# Antibody substitutions against phosphoribosylglycinamide formyltransferase

The target is phosphoribosylglycinamide formyltransferase from Negativicutes, possibly a single domain of it: MTGEELALEIRKLLLIEGNISETQAAKLIGMSQQNFSQKLKSGTLRYSEVNKLLNALGYEITWNKTKSPNND

The starting antibody Fv, numbered sequentially along each chain: VH: QVQLKESGPGLVAPSQSLSITCTVSGFSLTRYGVHWVRQPPGKGLEWLGVIWSDGDTAYNSALMSRLSINRDNSKSQVFLKLNSLQTDDTAIYYCARDDYRRSLALDYWGQGTLVTVSA VL: DIQMTQSPASLSASVGETVTITCRASENINRFLAWYQHKQGKSPQLLVYNANNLEEGVPSRFSGSGSGTQFSLKINSLQPEDFGSYYCQHILGQPYTFGGGTKLEIK

Predicted structure:
């Protein structure tokens, strides 16, 4: 997943979670709307920024170790 | 079990500084933000500031020139400092945890500590 | 900063009645609103987050509603333990401002 593909997924999530504007999303993470828009457009959001946004929406970022291909 | 507990000086003179310690247990400061809220006598709740899980801070704009929030993750402690005290800084001071499962609403609160600013 | 205007400032009601407390935001805060109960001598307690999600352990007679700029907390079939103060808070972003509060007194 590229940064631009992640930005698209974030825009979809903002729509699904109640048509949240980019201005509101920027406020959720303490960022100016201009900076947030620029980072979305360029795909340069940092992990901490994505995590804070997702947490404010009620999501957490997790890692799931895959099962061994030889075991179920 | 999640717990927060404030420890403060009780009585402080005007123009001095207030220091309050919030000691937390049952969660890590690296995963949850901690907010400070106060209630002056006979008045409502006033948000003071937050220290986020990444250590970044934000403050109430009316107080930000006098207010700082720091932490020591290894001691599970968050510190509030308020300088240049006035009598209207008299309040019960609370620390509270935000929770990502509740979209950062404040799910656990300390018991509060009363601070009286009096000559 | 976003201002939260809460009404009424005080309210008296009898056990068994239904009461509604309202909160108005000075700008669109979407669903980013929480409700707290604060009884004298106790810590505040989270009741509702995201405008209408009931916190675990909170009785189902409590419910939140609204979005945008207008929000309500409803308490059905009021019980003696429900007396105290109620606060809304927007959780859209800093500063995380509280409403002025509503003192609920049981007749």
């Amino acid at each position: 997943m590229t940064g631009e593909e992640l930005a698209l997924e974030i825009r979809k999530l903002l729509l699904i979670e109640g048509n949240i504007s980019e201005t509101q999303a920027a406020k959720l993470i303490g960022m100016s709307q201009q900076n947030f828009s620029q980072k979305l457009k360029s795909g340069t959001l940092r992990y901490s920024e994505v995590n804070k946004l997702l947490n404010a929406l009620g999501y957490e970022i997790t890692w799931n170790k895959t099962k061994s291909p030889n075991n179920d | 079990q999640v717990q927060l507990k404030e420890s403060g000086p009780g009585l402080v003179a005007p123009s001095q500084s207030l220091s309050i310690t919030c000691t937390v247990s049952g969660f890590s400061l690296t995963r949850y933000g901690v907010h400070w809220v106060r209630q002056p006598p006979g008045k409502g709740l006033e948000w003071l500031g937050v220290i986020w899980s990444d250590g970044d801070t934000a403050y109430n704009s009316a107080l930000m020139s006098r207010l700082s929030i720091n932490r020591d993750n290894s001691k599970s402690q968050v510190f509030l400092k308020l300088n240049s005290l006035q009598t209207d800084d008299t309040a019960i001071y609370y620390c509270a945890r935000d929770d990502y499962r509740r979209s950062l609403a404040l799910d656990y609160w300390g018991q509060g500590t009363l601070v009286t600013v009096s000559a | 900063d976003i201002q939260m205007t809460q009404s009424p400032a005080s309210l008296s009601a009898s056990v068994g009645e239904t009461v509604t407390i309202t909160c108005r935001a000075s700008e669109n805060i979407n669903r980013f609103l929480a409700w707290y109960q604060h009884k004298q001598g106790k810590s505040p307690q989270l009741l509702v987050y995201n405008a209408n999600n009931l916190e675990e352990g909170v009785p189902s007679r409590f419910s939140g509603s609204g979005s945008g700029t207008q929000f309500s907390l409803k308490i059905n079939s009021l019980q003696p333990e429900d007396f105290g103060s109620y606060y809304c808070q927007h959780i859209l972003g800093q500063p995380y401002t509280f409403g002025g509060g509503t003192k609920l007194e049981i007749k």

All structures here are computer models of the complex, and every binding outcome is a prediction rather than a measurement.

## CDR-L1 and the CDR3 loops

What does VL F32Y do to the starting design? It is predicted to weaken binding greatly. The phenylalanine packs against target I20, L28 and L57, whereas the tyrosine variant has no reliable pose. This nonpolar patch may have neither room nor a hydrogen-bond partner for the added hydroxyl.

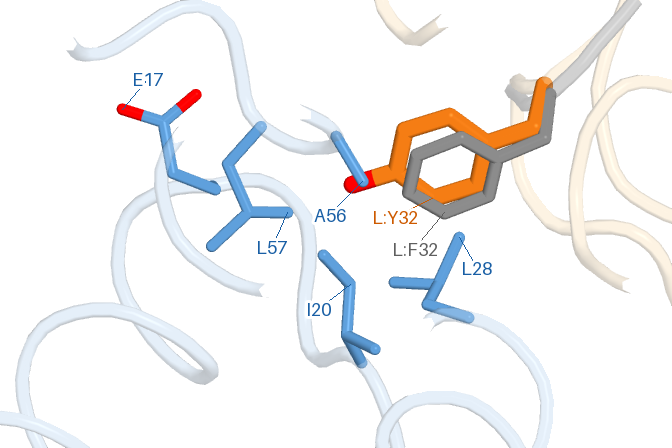
VL F32Y on the earlier pose near target I20, L28 and L57, with the old side chain gray, the new one orange and target residues blue. In every panel, a dashed line is a polar contact in that particular model; the text follows the consensus of the predictions, so the two can differ.

How does VH S103R fare alongside VL P95T? The pair is predicted to bind much more weakly, with no dependable placement on the target. VH S103 hydrogen-bonds to the backbone of target A56, while VL P95 has no stable contact. Either the larger side chain or the loss of a loop-stiffening proline could be responsible.

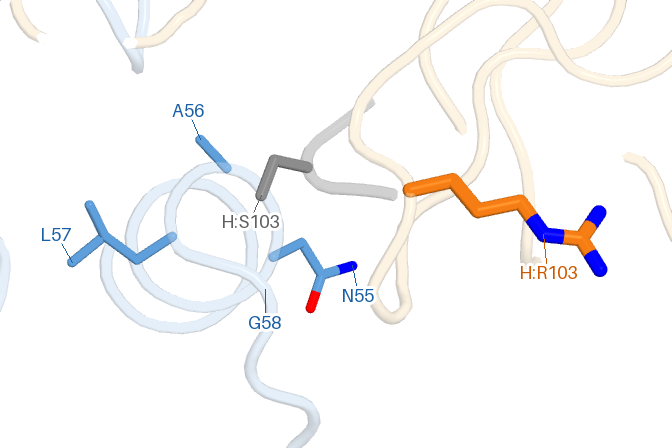
VH S103R, overlaid on the earlier pose beside target N55, A56 and L57.

What happens when VL R31N accompanies VL F32A? The modelled interface deteriorates severely, and the pose becomes uncertain. VL R31 makes a salt bridge to target E17 and a hydrogen bond to its backbone. Asparagine lacks the charge, and alanine removes the neighboring ring's packing surface, so the two effects cannot be separated.

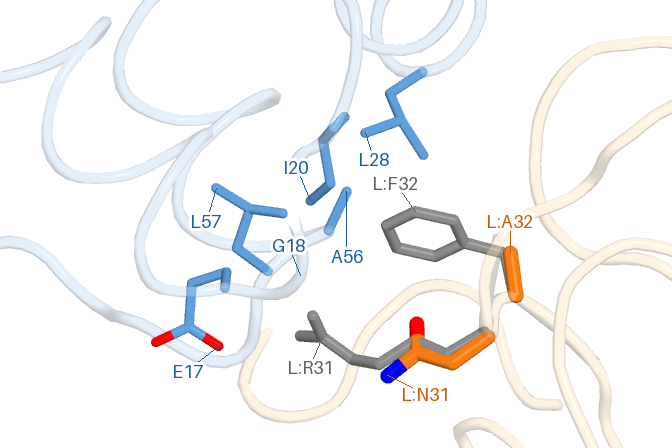
VL R31N and F32A, placed on the earlier pose with target E17, I20, L28 and L57.

What is the effect of VL N30R? Binding is predicted to be far weaker. The asparagine hydrogen-bonds to the backbone of target G18, in a loop, but the arginine variant finds no convincing pose. A long, charged side chain may fit poorly so near the target's main chain.

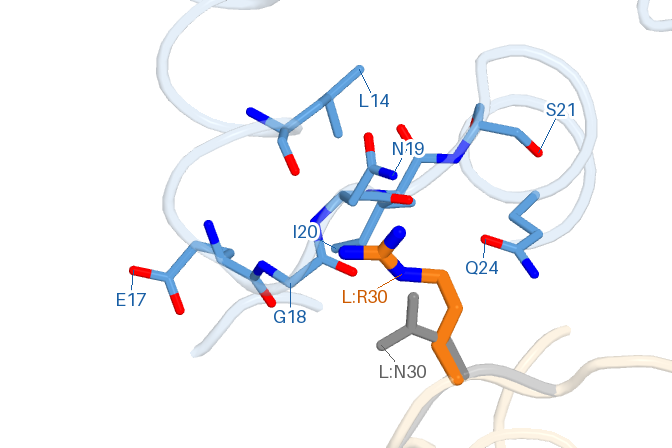
VL N30R, superimposed on the earlier pose near target G18, N19 and Q24.

And what of VL N30E with VL Y96I? These are predicted to weaken binding sharply, leaving no trustworthy pose. Glutamate cannot ordinarily donate a hydrogen bond as asparagine can, and it brings negative charge near target E17. VL Y96 only grazes target L28, though its replacement may also contribute. The starting design remains the incumbent, the best so far.

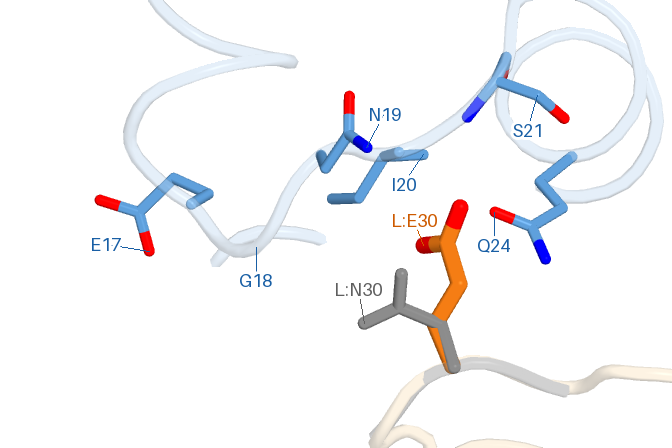
VL N30E, set on the earlier pose near target E17, G18 and Q24.

## The middle of CDR-H3

How does the model respond to VH S103T? Predicted binding is essentially unchanged, so the incumbent stays. Threonine loses the serine's hydrogen bond to target A56, and VL F32 stops packing on target L57, while VH R101 gains packing on target N55. The serine's bond appears dispensable, or at least easily offset.

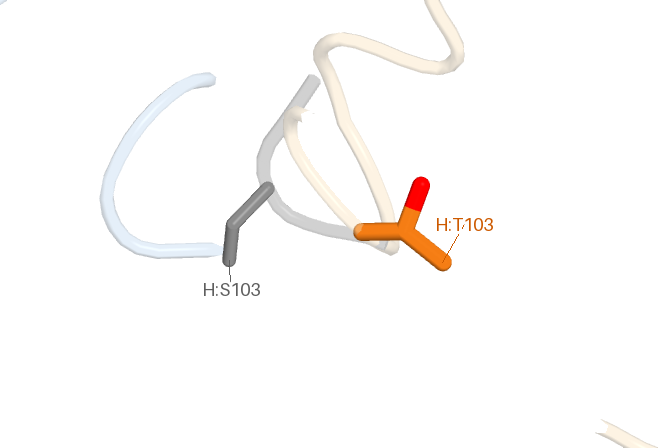
VH S103T, with the old binder overlaid on the new pose and no target residue close enough to draw.

What follows from VH Y100R? The variant is predicted to bind more tightly and becomes the incumbent. Tyrosine packs on target N55 and E60 and hydrogen-bonds to the latter; arginine, in a shifted pose, only brushes target L28, N55 and A56.

Elsewhere, VH D54 gains a salt bridge to target K52 and VH R101 packs on target N55. VL F32 loses target L57, and VL L92 loses its backbone hydrogen bond to target L28. The benefit probably comes from the repositioning more than from the arginine's own contacts.

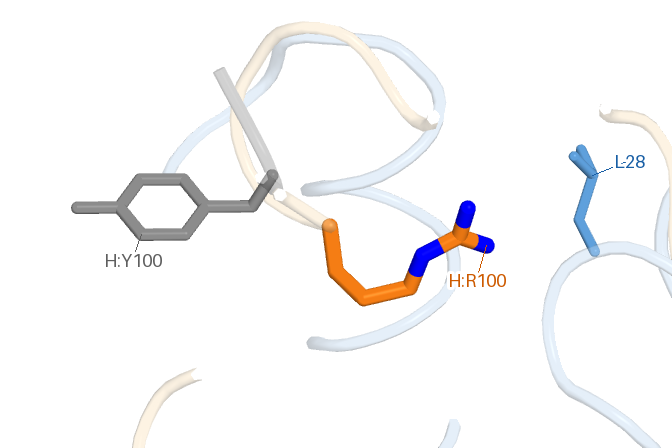
VH Y100R near target L28, with the old binder laid onto the new pose.

On this background, what do VH S103R and VL P95H do? Together they are predicted to weaken binding greatly. Neither position holds a steady contact before or after. VH R101 exchanges packing on target N55 for a salt bridge to target E60, VH R31 also pairs with E60, and VH D56 pairs with target K52. These contacts do not explain the decline, and they show that extra salt bridges guarantee nothing.

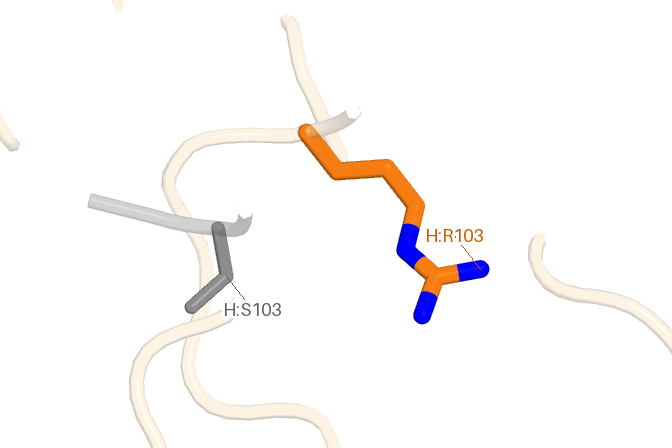
VH S103R, with no target residue near enough to show.

## CDR-L3 and its neighboring loops

What comes of combining VL N30R with VL L92I? The modelled interface deteriorates drastically, and no pose is reliable. VL L92 lies against target Q24, K27 and L28, a helical surface that isoleucine's different branching might fit less well. However, VL N30R has already had a similar effect alone, so little can be concluded about isoleucine.

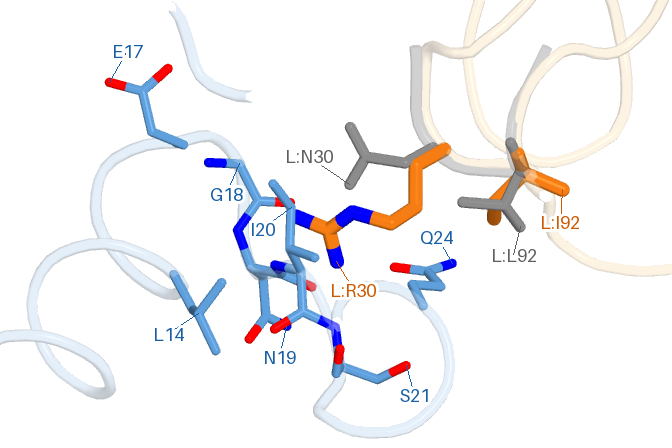
VL N30R and L92I, laid onto the earlier pose near target G18, N19 and Q24.

How do VH D98L, S103R and L106G fare with VL I91S? This set is predicted to strengthen binding, and all four substitutions enter the incumbent. The pose shifts, and VH R103 forms a salt bridge to target E17 and a hydrogen bond to its backbone. VH 98 and 106 remain without steady contacts, and VL 91 still just grazes target L28.

VH R31 and D56 gain salt bridges to target E60 and K52, respectively, and VH R100 replaces R101 in packing on target N55. VL N28 loses its backbone hydrogen bond to target Q24, and VL R31 its bond to the backbone of target E17. The accompanying substitutions may reshape the loops so that VH R103 can reach E17, but none is tested alone.

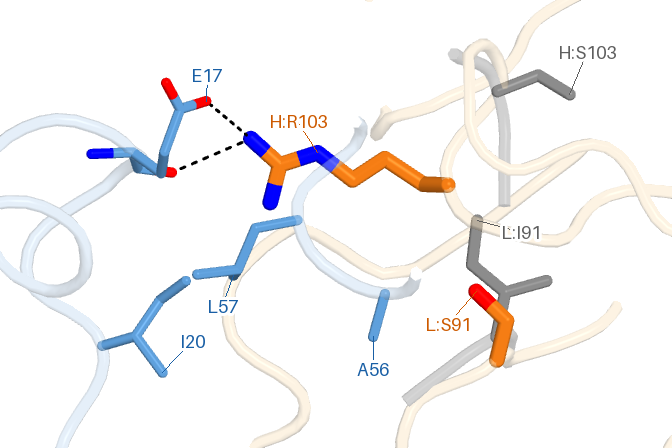
VH S103R and VL I91S near target E17, I20 and L57, with the old binder overlaid on the new pose.

## Across the light-chain CDRs

What does VL N52A change? Predicted binding stays about level, and the substitution is not retained. Neither asparagine nor alanine makes a lasting target contact, so this CDR-L2 side chain seems to matter little.

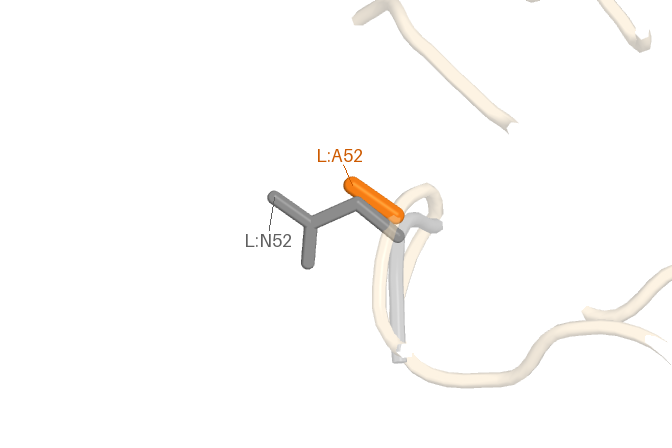
VL N52A, with no target residue within drawing range.

How does VL N30T compare with the incumbent? It is predicted to bind more weakly. The asparagine now hydrogen-bonds to both target Q24 and the G18 backbone, whereas threonine merely skims those residues and target I20. VL N28 swaps its side-chain bond to Q24 for a backbone one, and VL L92 loses packing on target K27. The short, branched threonine apparently cannot span the two partners as the amide does.

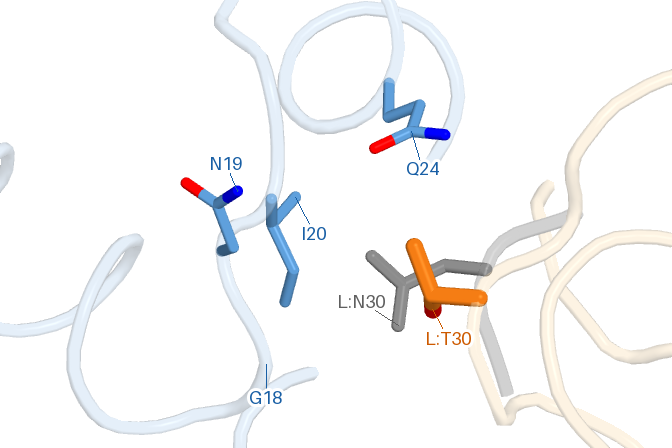
VL N30T beside target G18, I20 and Q24.

What results from VL R31P plus VL L92E? Predicted binding weakens dramatically, and the model cannot settle on a pose. VL R31 no longer has a steady contact, but proline could distort CDR-L1. Glutamate, meanwhile, puts a charge where leucine packs on target Q24, K27 and L28. Either could be the cause.

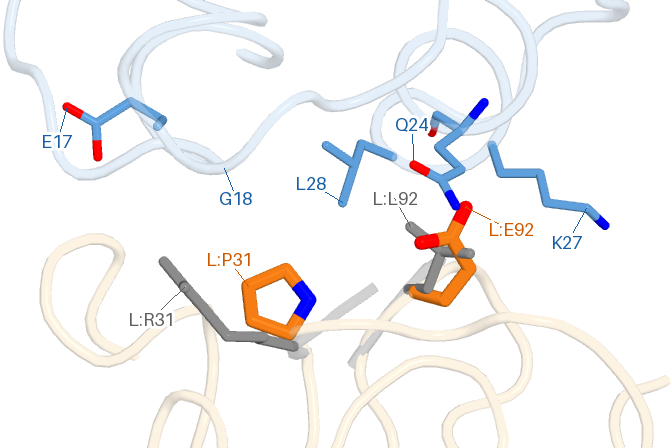
VL R31P and L92E, shown on the earlier pose with target E17, Q24, K27 and L28.

Where do VL E55D and P95H leave the design? The modelled interface improves, making this the new incumbent. Neither position steadily touches the target before or after, but VL Q94 gains a hydrogen bond to the backbone of target L28 and packs on target G30. Replacing the adjacent proline may free CDR-L3 to make these contacts. VL E55D could contribute too, and P95H fared differently in its earlier combination.

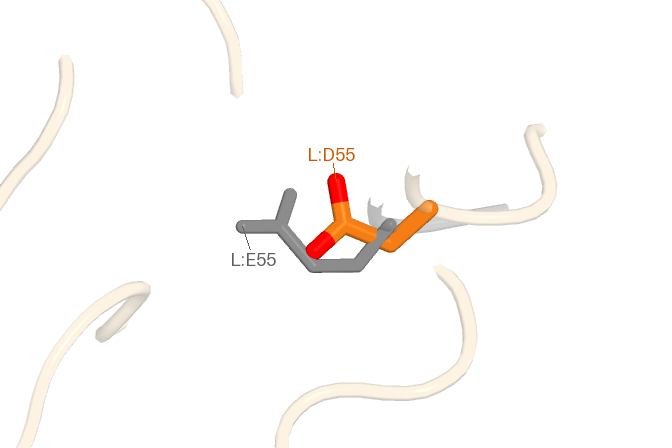
VL E55D, with no target residue close enough to appear.

## Polar and nonpolar contacts on both chains

What is the outcome of VH R103Y with VL N28K? The variant is predicted to bind far more weakly and lacks a credible pose. Tyrosine cannot reproduce the arginine's salt bridge to target E17. Lysine replaces an asparagine that hydrogen-bonds to target Q24, and may be repelled by nearby target K27. Their shares of the loss are unknown.

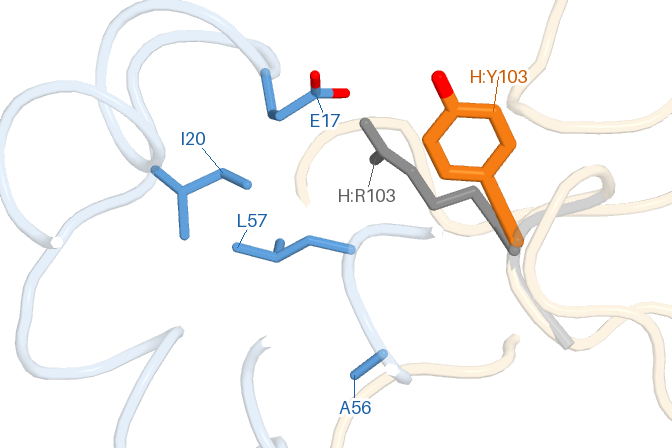
VH R103Y, superimposed on the earlier pose near target E17, I20 and L57.

What about VH D54H and R101K together with VL N30S and G93A? They are predicted to weaken binding. VH H54 packs on target K52 but lacks the aspartate's salt bridge, and VL S30 keeps the bond to target G18 while losing the one to Q24. Light touches disappear between VH 101 and target G58, and between VL 93 and target L28. VL L92 also loses target K27, although VL N28 regains its backbone bond to target Q24. The lost polar contacts are plausible causes, but neither is isolated.

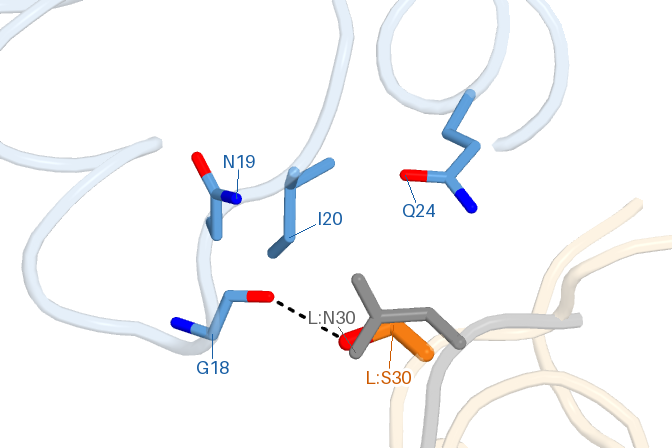
VL N30S alongside target G18, I20 and Q24.

How do VH S53A, R100Y, R103K and L104R act together? The modelled interface is neither better nor worse overall, so the incumbent stands. VH Y100 keeps packing on target N55 but gives up the arginine's acquired packing on target G58 and E60 and its salt bridge to E60. VH K103 retains the salt bridge to target E17 without the backbone bond, and VH A53 loses a faint contact with target N55.

VH 104 moves from packing on target A56 to packing on target L28 and hydrogen-bonding to its backbone, while VL Q94 gains a bond to the backbone of target K27. Gains and losses may roughly cancel.

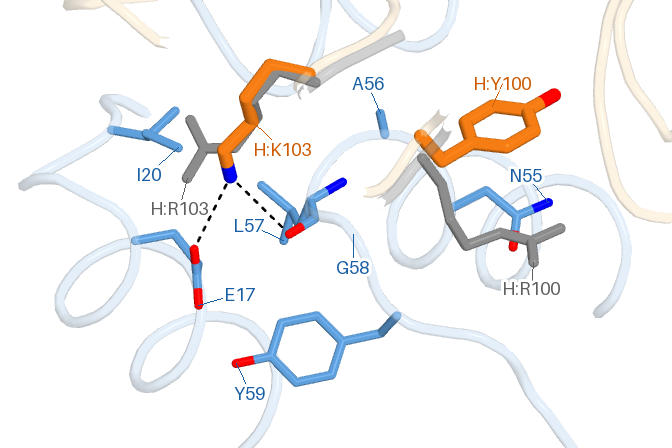
VH R100Y and R103K with target E17, N55, A56 and G58.

What does VL F32K do? It is predicted to weaken binding severely, with no well-defined pose. The incumbent's phenylalanine packs on target I20 and L28, and a flexible, charged lysine is probably a poor match for these nonpolar side chains.

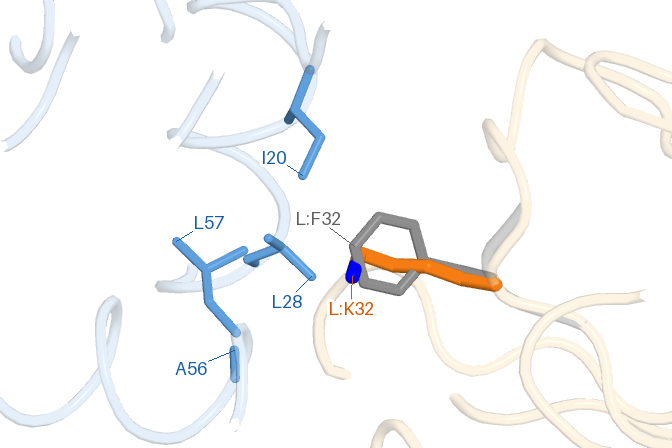
VL F32K, overlaid on the earlier pose near target I20, L28 and L57.

## What the target asks of a binder

The best design carries VH D98L, Y100R, S103R and L106G with VL E55D, I91S and P95H. It has a confidently modelled interface and is predicted to bind much more tightly than the starting design.

Its sequence: VH: QVQLKESGPGLVAPSQSLSITCTVSGFSLTRYGVHWVRQPPGKGLEWLGVIWSDGDTAYNSALMSRLSINRDNSKSQVFLKLNSLQTDDTAIYYCARLDRRRRLAGDYWGQGTLVTVSA VL: DIQMTQSPASLSASVGETVTITCRASENINRFLAWYQHKQGKSPQLLVYNANNLDEGVPSRFSGSGSGTQFSLKINSLQPEDFGSYYCQHSLGQHYTFGGGTKLEIK

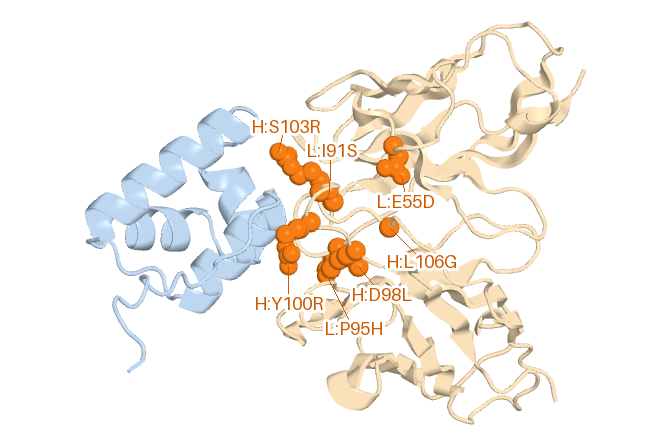
The whole final complex, with the target pale blue, the binder pale orange and side chains that differ from the start as orange spheres.

The predictions most clearly favor phenylalanine at VL 32, against target I20 and L28, and asparagine at VL 30, bridging target G18 and Q24. They disfavor tyrosine or lysine at the first position and arginine or threonine at the second. Evidence from combined substitutions also supports keeping VL L92 against the Q24–L28 stretch of the target helix, with VL N28 hydrogen-bonding to Q24. Nearby, VL Q94 reaches the target's L28 backbone and G30.

Around this core, the favored model matches charges: VH R103 with target E17, VH R31 and R100 with target E60, VH D54 and D56 with target K52, and VL E27 with target K27. There is some latitude, since lysine at VH 103 and tyrosine at VH 100 are tolerated within one combination. The predictions favor preserving the light-chain core while adjusting the surrounding loops, and judging substitutions such as VH S103R and VL P95H in context, because their outcomes vary with the changes that accompany them.